Reshaping a Minibinder for a Phosphopantetheinyl Transferase Domain

The surface covered by this binder mixes aromatic side chains with charged ones, many of them basic, across helices, strands and loops. It belongs to a 4'-phosphopantetheinyl transferase domain-containing protein from Chitinophaga. The binder is a helical miniprotein of 78 residues.

Target sequence: MPLIGNDIIDLRTAAVESNWRRPNYLSKIFTPEEQSLIKDDKTVWWLWSAKESVYKIINRATLQRRYAPLSITWFSENIFKYEGEKFFIKSEITDEFIHTIAVANPELFPQLEVCKDPTIKYYKDENGMPMIDNQPVSISHHGRYWAMVKQKIFKAILPV

Starting binder sequence: MKKLYDVGDLIRRFIIDVLYDDDGDEEEIEKLIQKLYKAIIEDGYDIDEAIDYLKENIKRFPNFKKALERAIELLEKQ

Predicted starting complex, target first:
């Protein structure tokens, strides 16, 4: 089952809206090991975006809407874990935004399509989950940025 | 025109901010509630979806049930 999640962070909006240097902020979201990775704002929001992306996979699979960022933990490199299961991420990082995509199976990455046009129409299924053409999609919005991730549709080539 | 954004991103950030203030500073929590309310109304998010999302999280965050119910109350008056 192809499960995907994403999170986009407007770094300007994050800098104005969130003061991660306040006492006790990091400890409510990040483990001590994850905190040791943090050297700048981009690392904070990269870690956040990864946890959010993995959450969206877990939420779609379970429908529980259990938001517990300390339970989604960095394992190594671009691998995060939740309840013993590994999740894989890729991120696009610029000075203006971070867009992170998570998958349960890394072989899915070449099959994914990213769309940043917020006028694309989508609907929600009976559980409130975003869909296009009977396929699940993952959507994220923050500040100036909107992004959707979906699996590519392969065209059949018929022999003549 | 209403925006077709996923309100979940907005509400999860609000929940983190509320959990950050678990010392019970009622004035700061009310500012967070008003900020959430203003964002939902001004940016045209789906109000019913926001209410449903907040209600589903009350069991998860019993120490902040009052804050979540206050946010729901404001949204329901629309």
């Amino acid at each position: 089952m192809p499960l995907i999640g994403n999170d986009i962070i407007d770094l300007r909006t994050a800098a104005v809206e969130s003061n991660w240097r306040r006492p006790n902020y990091l400890s409510k979201i990040f483990t001590p090991e994850e905190q040791s990775l943090i050297k700048d704002d981009k690392t904070v929001w990269w870690l956040w975006s990864a946890k959010e992306s993995v959450y969206k996979i877990i939420n779609r699979a379970t429908l529980q809407r259990r938001y517990a960022p300390l339970s989604i933990t960095w394992f190594s490199e671009n691998i995060f874990k939740y309840e013993g299961e590994k999740f894989f991420i890729k991120s696009e990082i610029t000075d203006e935004f971070i867009h992170t995509i998570a998958v349960a199976n890394p072989e899915l990455f070449p099959q994914l399509e990213v769309c940043k046009d917020p006028t694309i129409k989508y609907y929600k299924d009976e559980n409130g989950m975003p869909m296009i053409d009977n396929q699940p999609v993952s959507i994220s919005h923050h500040g100036r940025y909107w992004a959707m991730v979906k699996q590519k549709i392969f065209k059949a080539i018929l022999p003549v | 025109m209403k925006k077709l954004y996923d309100v979940g991103d907005l509400i999860r950030r609000f929940i983190i901010d509320v959990l950050y203030d678990d010392d019970g500073d009622e004035e700061e929590i009310e500012k967070l509630i008003q900020k959430l309310y203003k964002a939902i109304i001004e940016d045209g998010y789906d109000i019913d979806e926001a209410i449903d999302y907040l209600k589903e999280n009350i069991k998860r965050f019993p120490n902040f049930k009052k804050a979540l119910e206050r946010a729901i109350e404001l949204l329901e008056k629309q």

All structures and outcomes here are computed, not measured. Each variant makes one mutation in the template, meaning the best binder so far, and is compared with it.

Our calculations indicate that R60E, in the binder's third helix, favors complex formation. The arginine hydrogen-bonds to the backbone of target Q64 and R65 but lies beside the like charge of target R66. Glutamate forms a salt bridge with R66 instead, probably turning repulsion into attraction, while binder N57 gains hydrogen bonds to the backbone of target R65 and Y67. R60E joins the template.

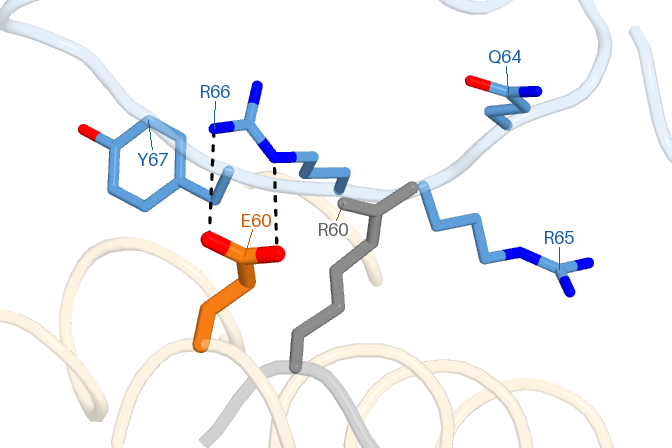
R60E is shown with the old side chain in gray, the new one in orange and target Q64, R65, R66 and Y67 in blue. The close-ups each come from a single predicted structure, whose polar contacts are dashed; a bond that most other predictions lack is treated as absent in the text.

L4N, in the binder's opening loop, is predicted to bind more tightly than the template. Leucine only grazes target Y122 and W146. Asparagine rests against both and hydrogen-bonds to the backbone of target P118 and I120, while its own backbone bonds to W146. The amide appears to suit these polar backbone groups, and L4N is kept.

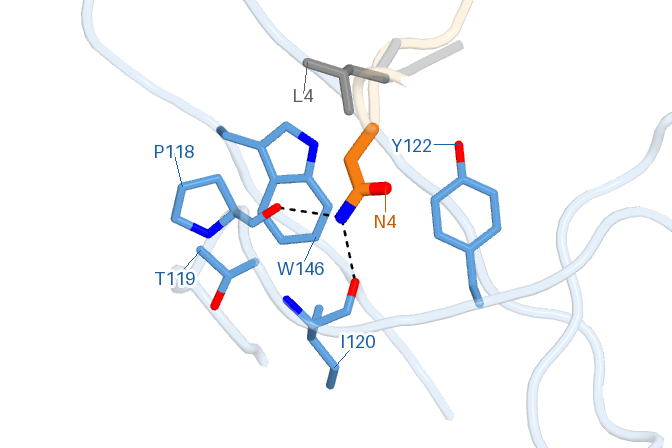
L4N is shown with target P118, I120, Y122 and W146.

For Y5H, one position along, the model reports impaired binding. Tyrosine lies against target H141 and W146; histidine adds a hydrogen bond to H141 but loses W146. The new bond apparently cannot repay the lost aromatic contact, so the template keeps Y5.

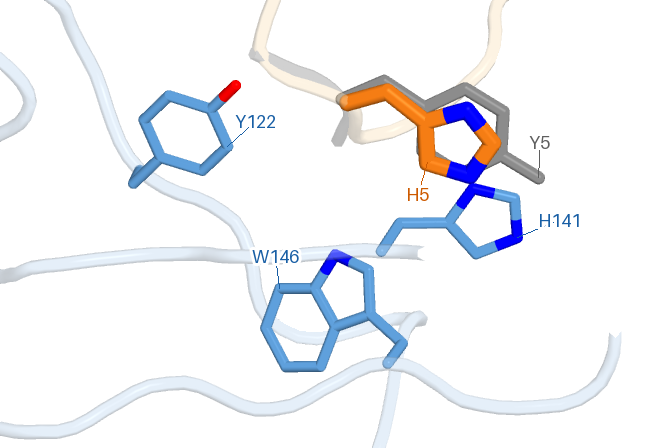
Y5H is shown with target Y122, H141 and W146.

After R12K, in the first helix, the binder is expected to show a large loss in affinity. Lysine, like arginine, touches target E52, Y55 and Y67 and forms a salt bridge with E52. A separate bridge from binder E49 to target R65 disappears, but the contacts do not readily explain so large an effect. R12 stays.

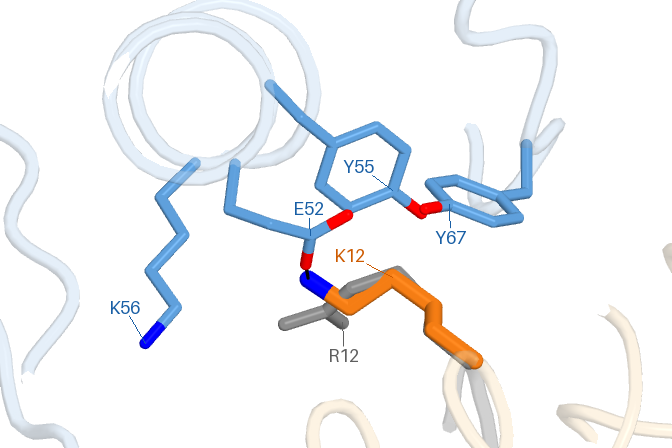
R12K is shown with target E52, Y55, K56 and Y67.

The prediction places E56L, in the third helix, far below the template. Glutamate pairs with the charge of target R65 and hydrogen-bonds to its backbone. Leucine merely leans on that residue, and binder N57 also loses its bond to the R65 backbone. Nonpolar contact seems a poor substitute here, and E56 is retained.

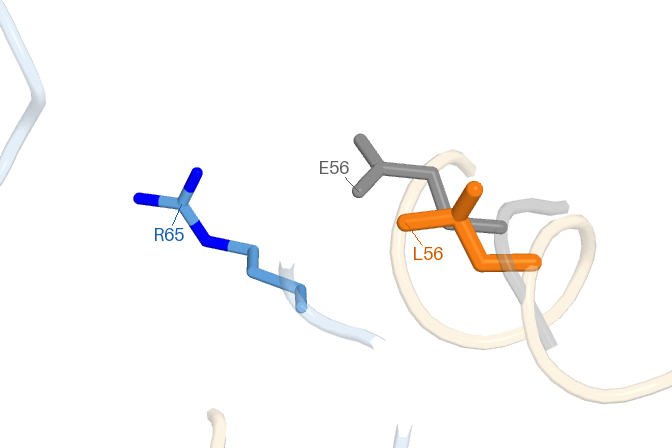
E56L is shown with target R65.

Calculation suggests that R13T, in the first helix, strongly disfavors complex formation. Arginine reaches target W48 and H142, whereas threonine makes no lasting contact with the target. It is probably too short to reach those rings, and the template is unchanged.

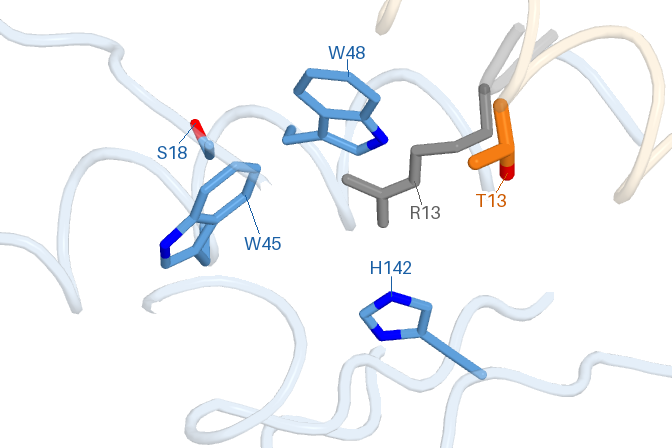
R13T is shown with target S18, W45, W48 and H142.

The model flags N4I as probably much looser than the template. Isoleucine gives up the bonds to target P118, I120 and W146, leaving one from its backbone to target Y122. With leucine also inferior here, this loop position seems to reward hydrogen bonding over hydrophobic bulk. The binder keeps N4.

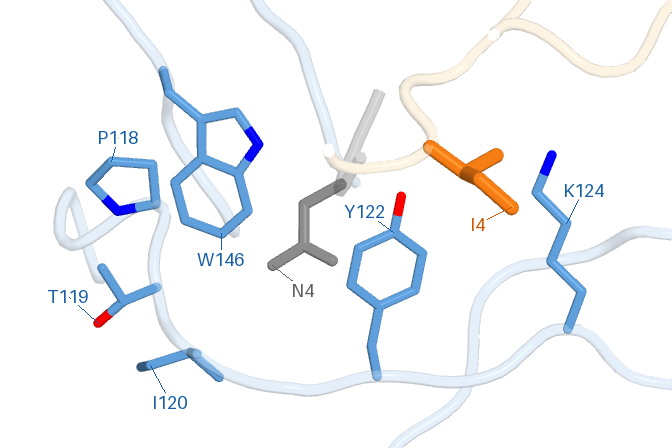
N4I is shown with target P118, I120, Y122 and W146.

Modelled binding is impaired by Y5L. Leucine still touches target H141 but, like histidine, loses target W146. Both replacements suggest that the larger tyrosine side chain is useful because it spans the two target rings. Y5 remains in the template.

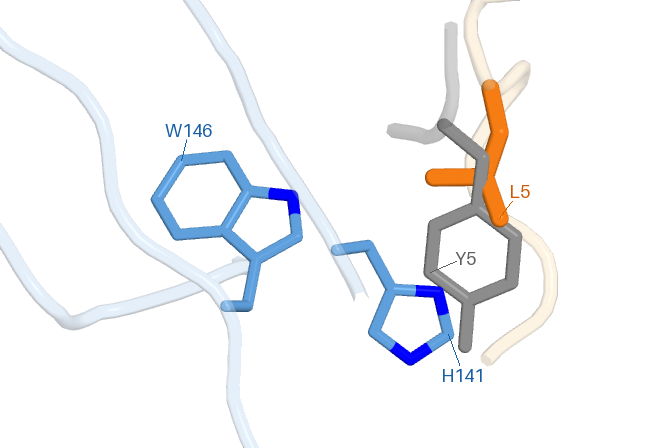
Y5L is shown with target H141 and W146.

With E60W, the binder is predicted to lose affinity relative to the template. Tryptophan still lies against target R66 but cannot form the salt bridge. All three residues tried here touch R66, so the advantage of glutamate probably lies in its charge. E60 stays.

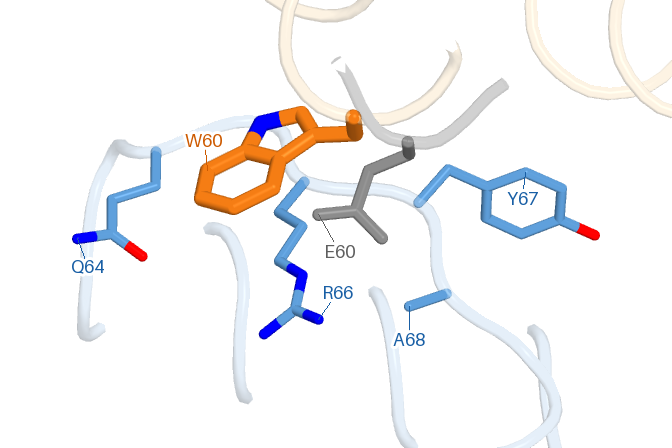
E60W is shown with target Q64, R66, Y67 and A68.

The computed ranking puts D9V, in the first helix, far below the template. Aspartate sits near the acidic target residues D7 and E52, yet it forms a salt bridge with target K56 and a hydrogen bond to the backbone of target H141. Valine only brushes E52, and binder N4 loses its hydrogen bonds as well. These polar links evidently outweigh any relief from repulsion, so D9 is retained.

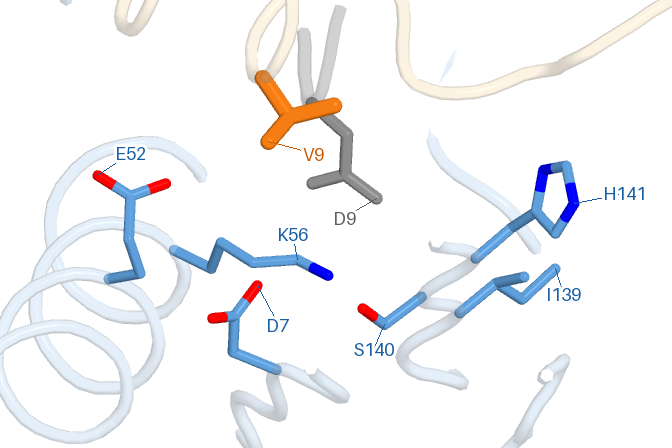
D9V is shown with target D7, E52, K56 and H141.

Our calculations indicate that N57Q, in the third helix, strongly disfavors the complex. Both amides hydrogen-bond to the backbone of target R65 and Y67, so the local contacts do not explain the result. Elsewhere, binder E49 loses its bridge to target R65 and binder D17 gains a bond to target S18, which may reflect a shifted fit. The template keeps N57.

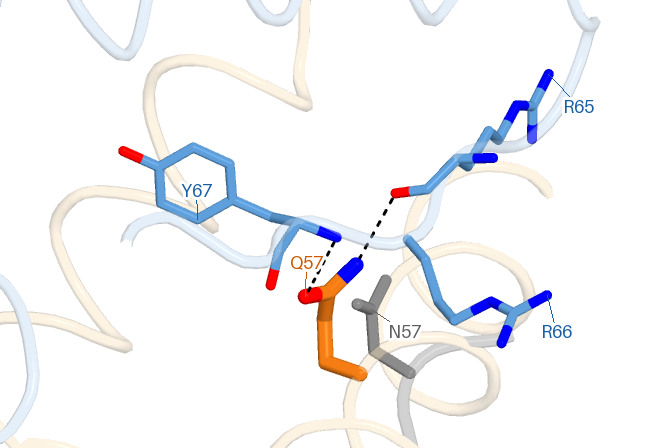
N57Q is shown with target R65, R66 and Y67.

F64N, in the loop after the third helix, is predicted to be tighter than the template. Neither residue contacts the target consistently in this comparison, so the effect may be indirect. Binder F61 now meets target Y67, and the backbone of binder D17 bonds to target R22. In exchange, binder Y20 leaves target Y25 and binder D22 loses its bridge to target K28. F64N is carried forward.

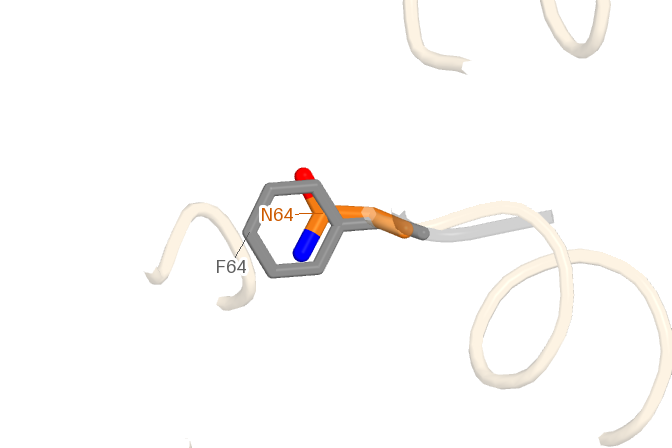
F64N is shown with no target residue near enough to be drawn.

For Y20E, in the loop after the first helix, the model reports improved binding. Tyrosine simply rests on target R22, whereas glutamate forms salt bridges with both R22 and target K28. One acidic side chain thus appears to complement two basic neighbors. Binder R13 also gains a hydrogen bond to target H142. Y20E enters the template.

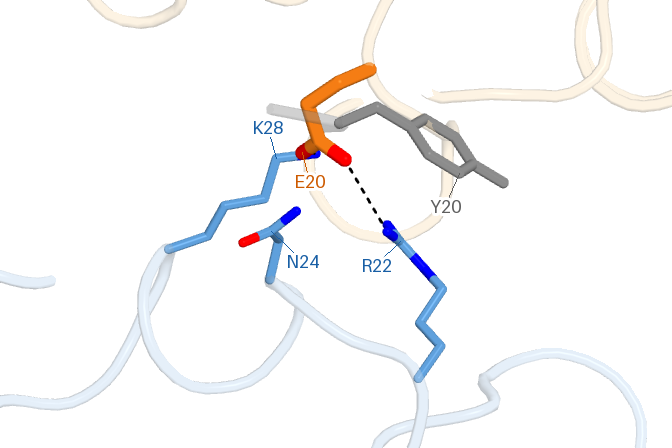
Y20E is shown with target R22, N24 and K28.

After D52S, in the third helix, the binder is expected to have about the same affinity as the template. Aspartate and serine each only skim target R65, which suggests that a charge adds little at the margin of a contact. The mutation is not adopted.

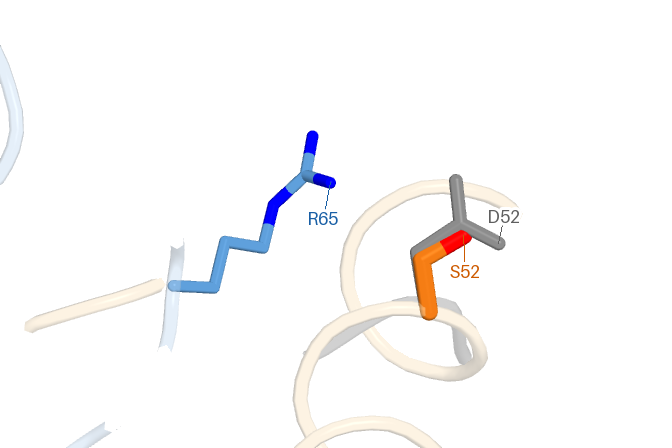
D52S is shown with target R65.

The prediction ranks D17Y, at the end of the first helix, far below the template. Aspartate hydrogen-bonds to target S18 and Y25 and, through its backbone, to target R22. Tyrosine trades those bonds for contact with target W45 and W48, including a hydrogen bond to W48, while the backbone of binder I16 loses its bond to target K28. The bulky ring probably disturbs a polar network worth more than the new packing. D17 stays.

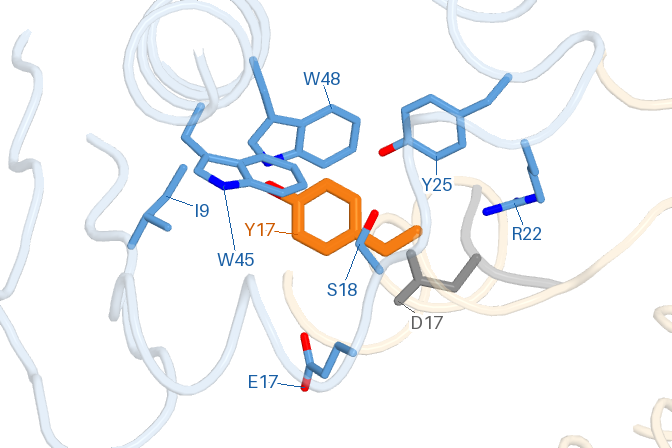
D17Y is shown with target S18, R22, Y25, W45 and W48.

By calculation, R12F disfavors complex formation. Phenylalanine preserves contact with target Y55 and Y67 but loses the salt bridge to target E52, and binder Y53 no longer bonds to Y55. Since lysine keeps the bridge and also fares poorly, this site may prefer arginine's combination of charge and a flat face. The template retains R12.

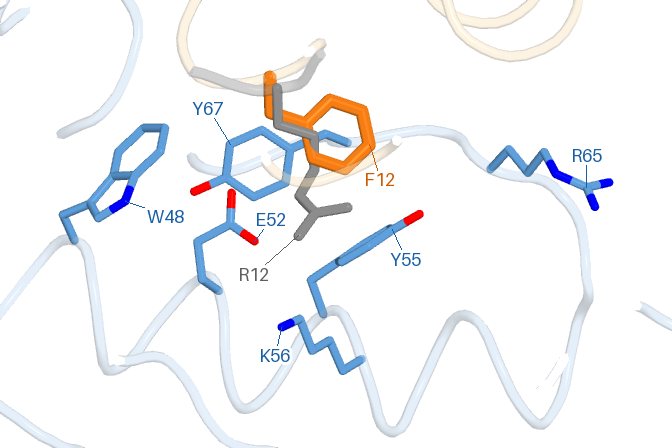
R12F is shown with target E52, Y55, K56 and Y67.

The model flags L19I, in the loop after the first helix, as probably much looser than the template. Leucine lies on target R22, but isoleucine meets target K28 instead. Although new contacts form nearby, binder I15 and I16 lose backbone bonds to K28 and R22, respectively, and binder R13 leaves target W48. Branching closer to the backbone may rearrange this segment, and L19 is kept.

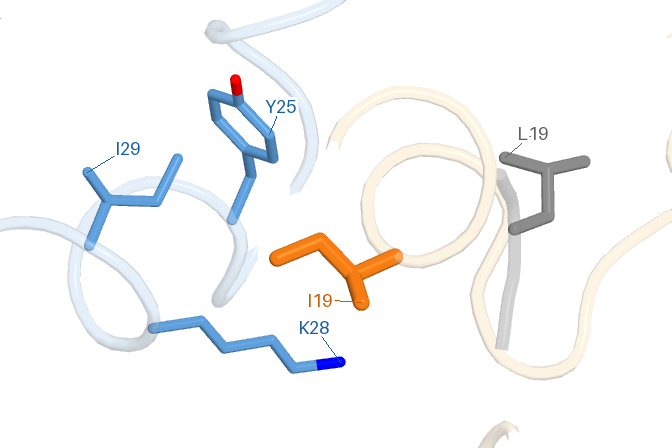
L19I is shown with target Y25, K28 and I29, with the old binder overlaid on the new pose.

The best design combines L4N, Y20E, R60E and F64N. It is predicted to bind far better than the starting binder, and its interface is modelled with confidence.

Final binder sequence: MKKNYDVGDLIRRFIIDVLEDDDGDEEEIEKLIQKLYKAIIEDGYDIDEAIDYLKENIKEFPNNKKALERAIELLEKQ

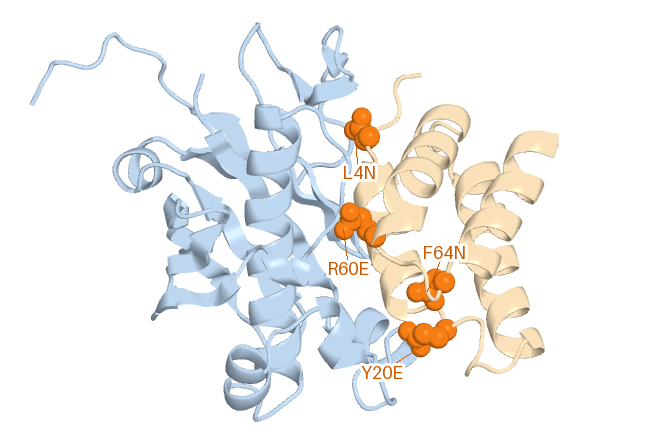
The final complex is shown with the target in pale blue, the binder in pale orange and the side chains that differ from the start as orange spheres.

The predictions favor a binder that answers the target's basic residues with acids: E20 for target R22 and K28, E56 for target R65, E60 for target R66, and D9 for target K56. They favor short polar side chains where hydrogen bonds form, with binder N4 and N57 meeting the target backbone and binder D17 meeting target S18 and Y25. Against the target's aromatic rings they prefer long side chains with flat ends, namely tyrosine at binder position 5 and arginine at 12 and 13. Asparagine is preferred to phenylalanine at 64 for less certain reasons, although it bonds to target K28 in the final model.

The changes to avoid are those that trade these polar links for hydrophobic bulk or shorten the side chains that reach the rings. Even conservative exchanges deserve caution, since R12K, N57Q and L19I each carry a large predicted cost.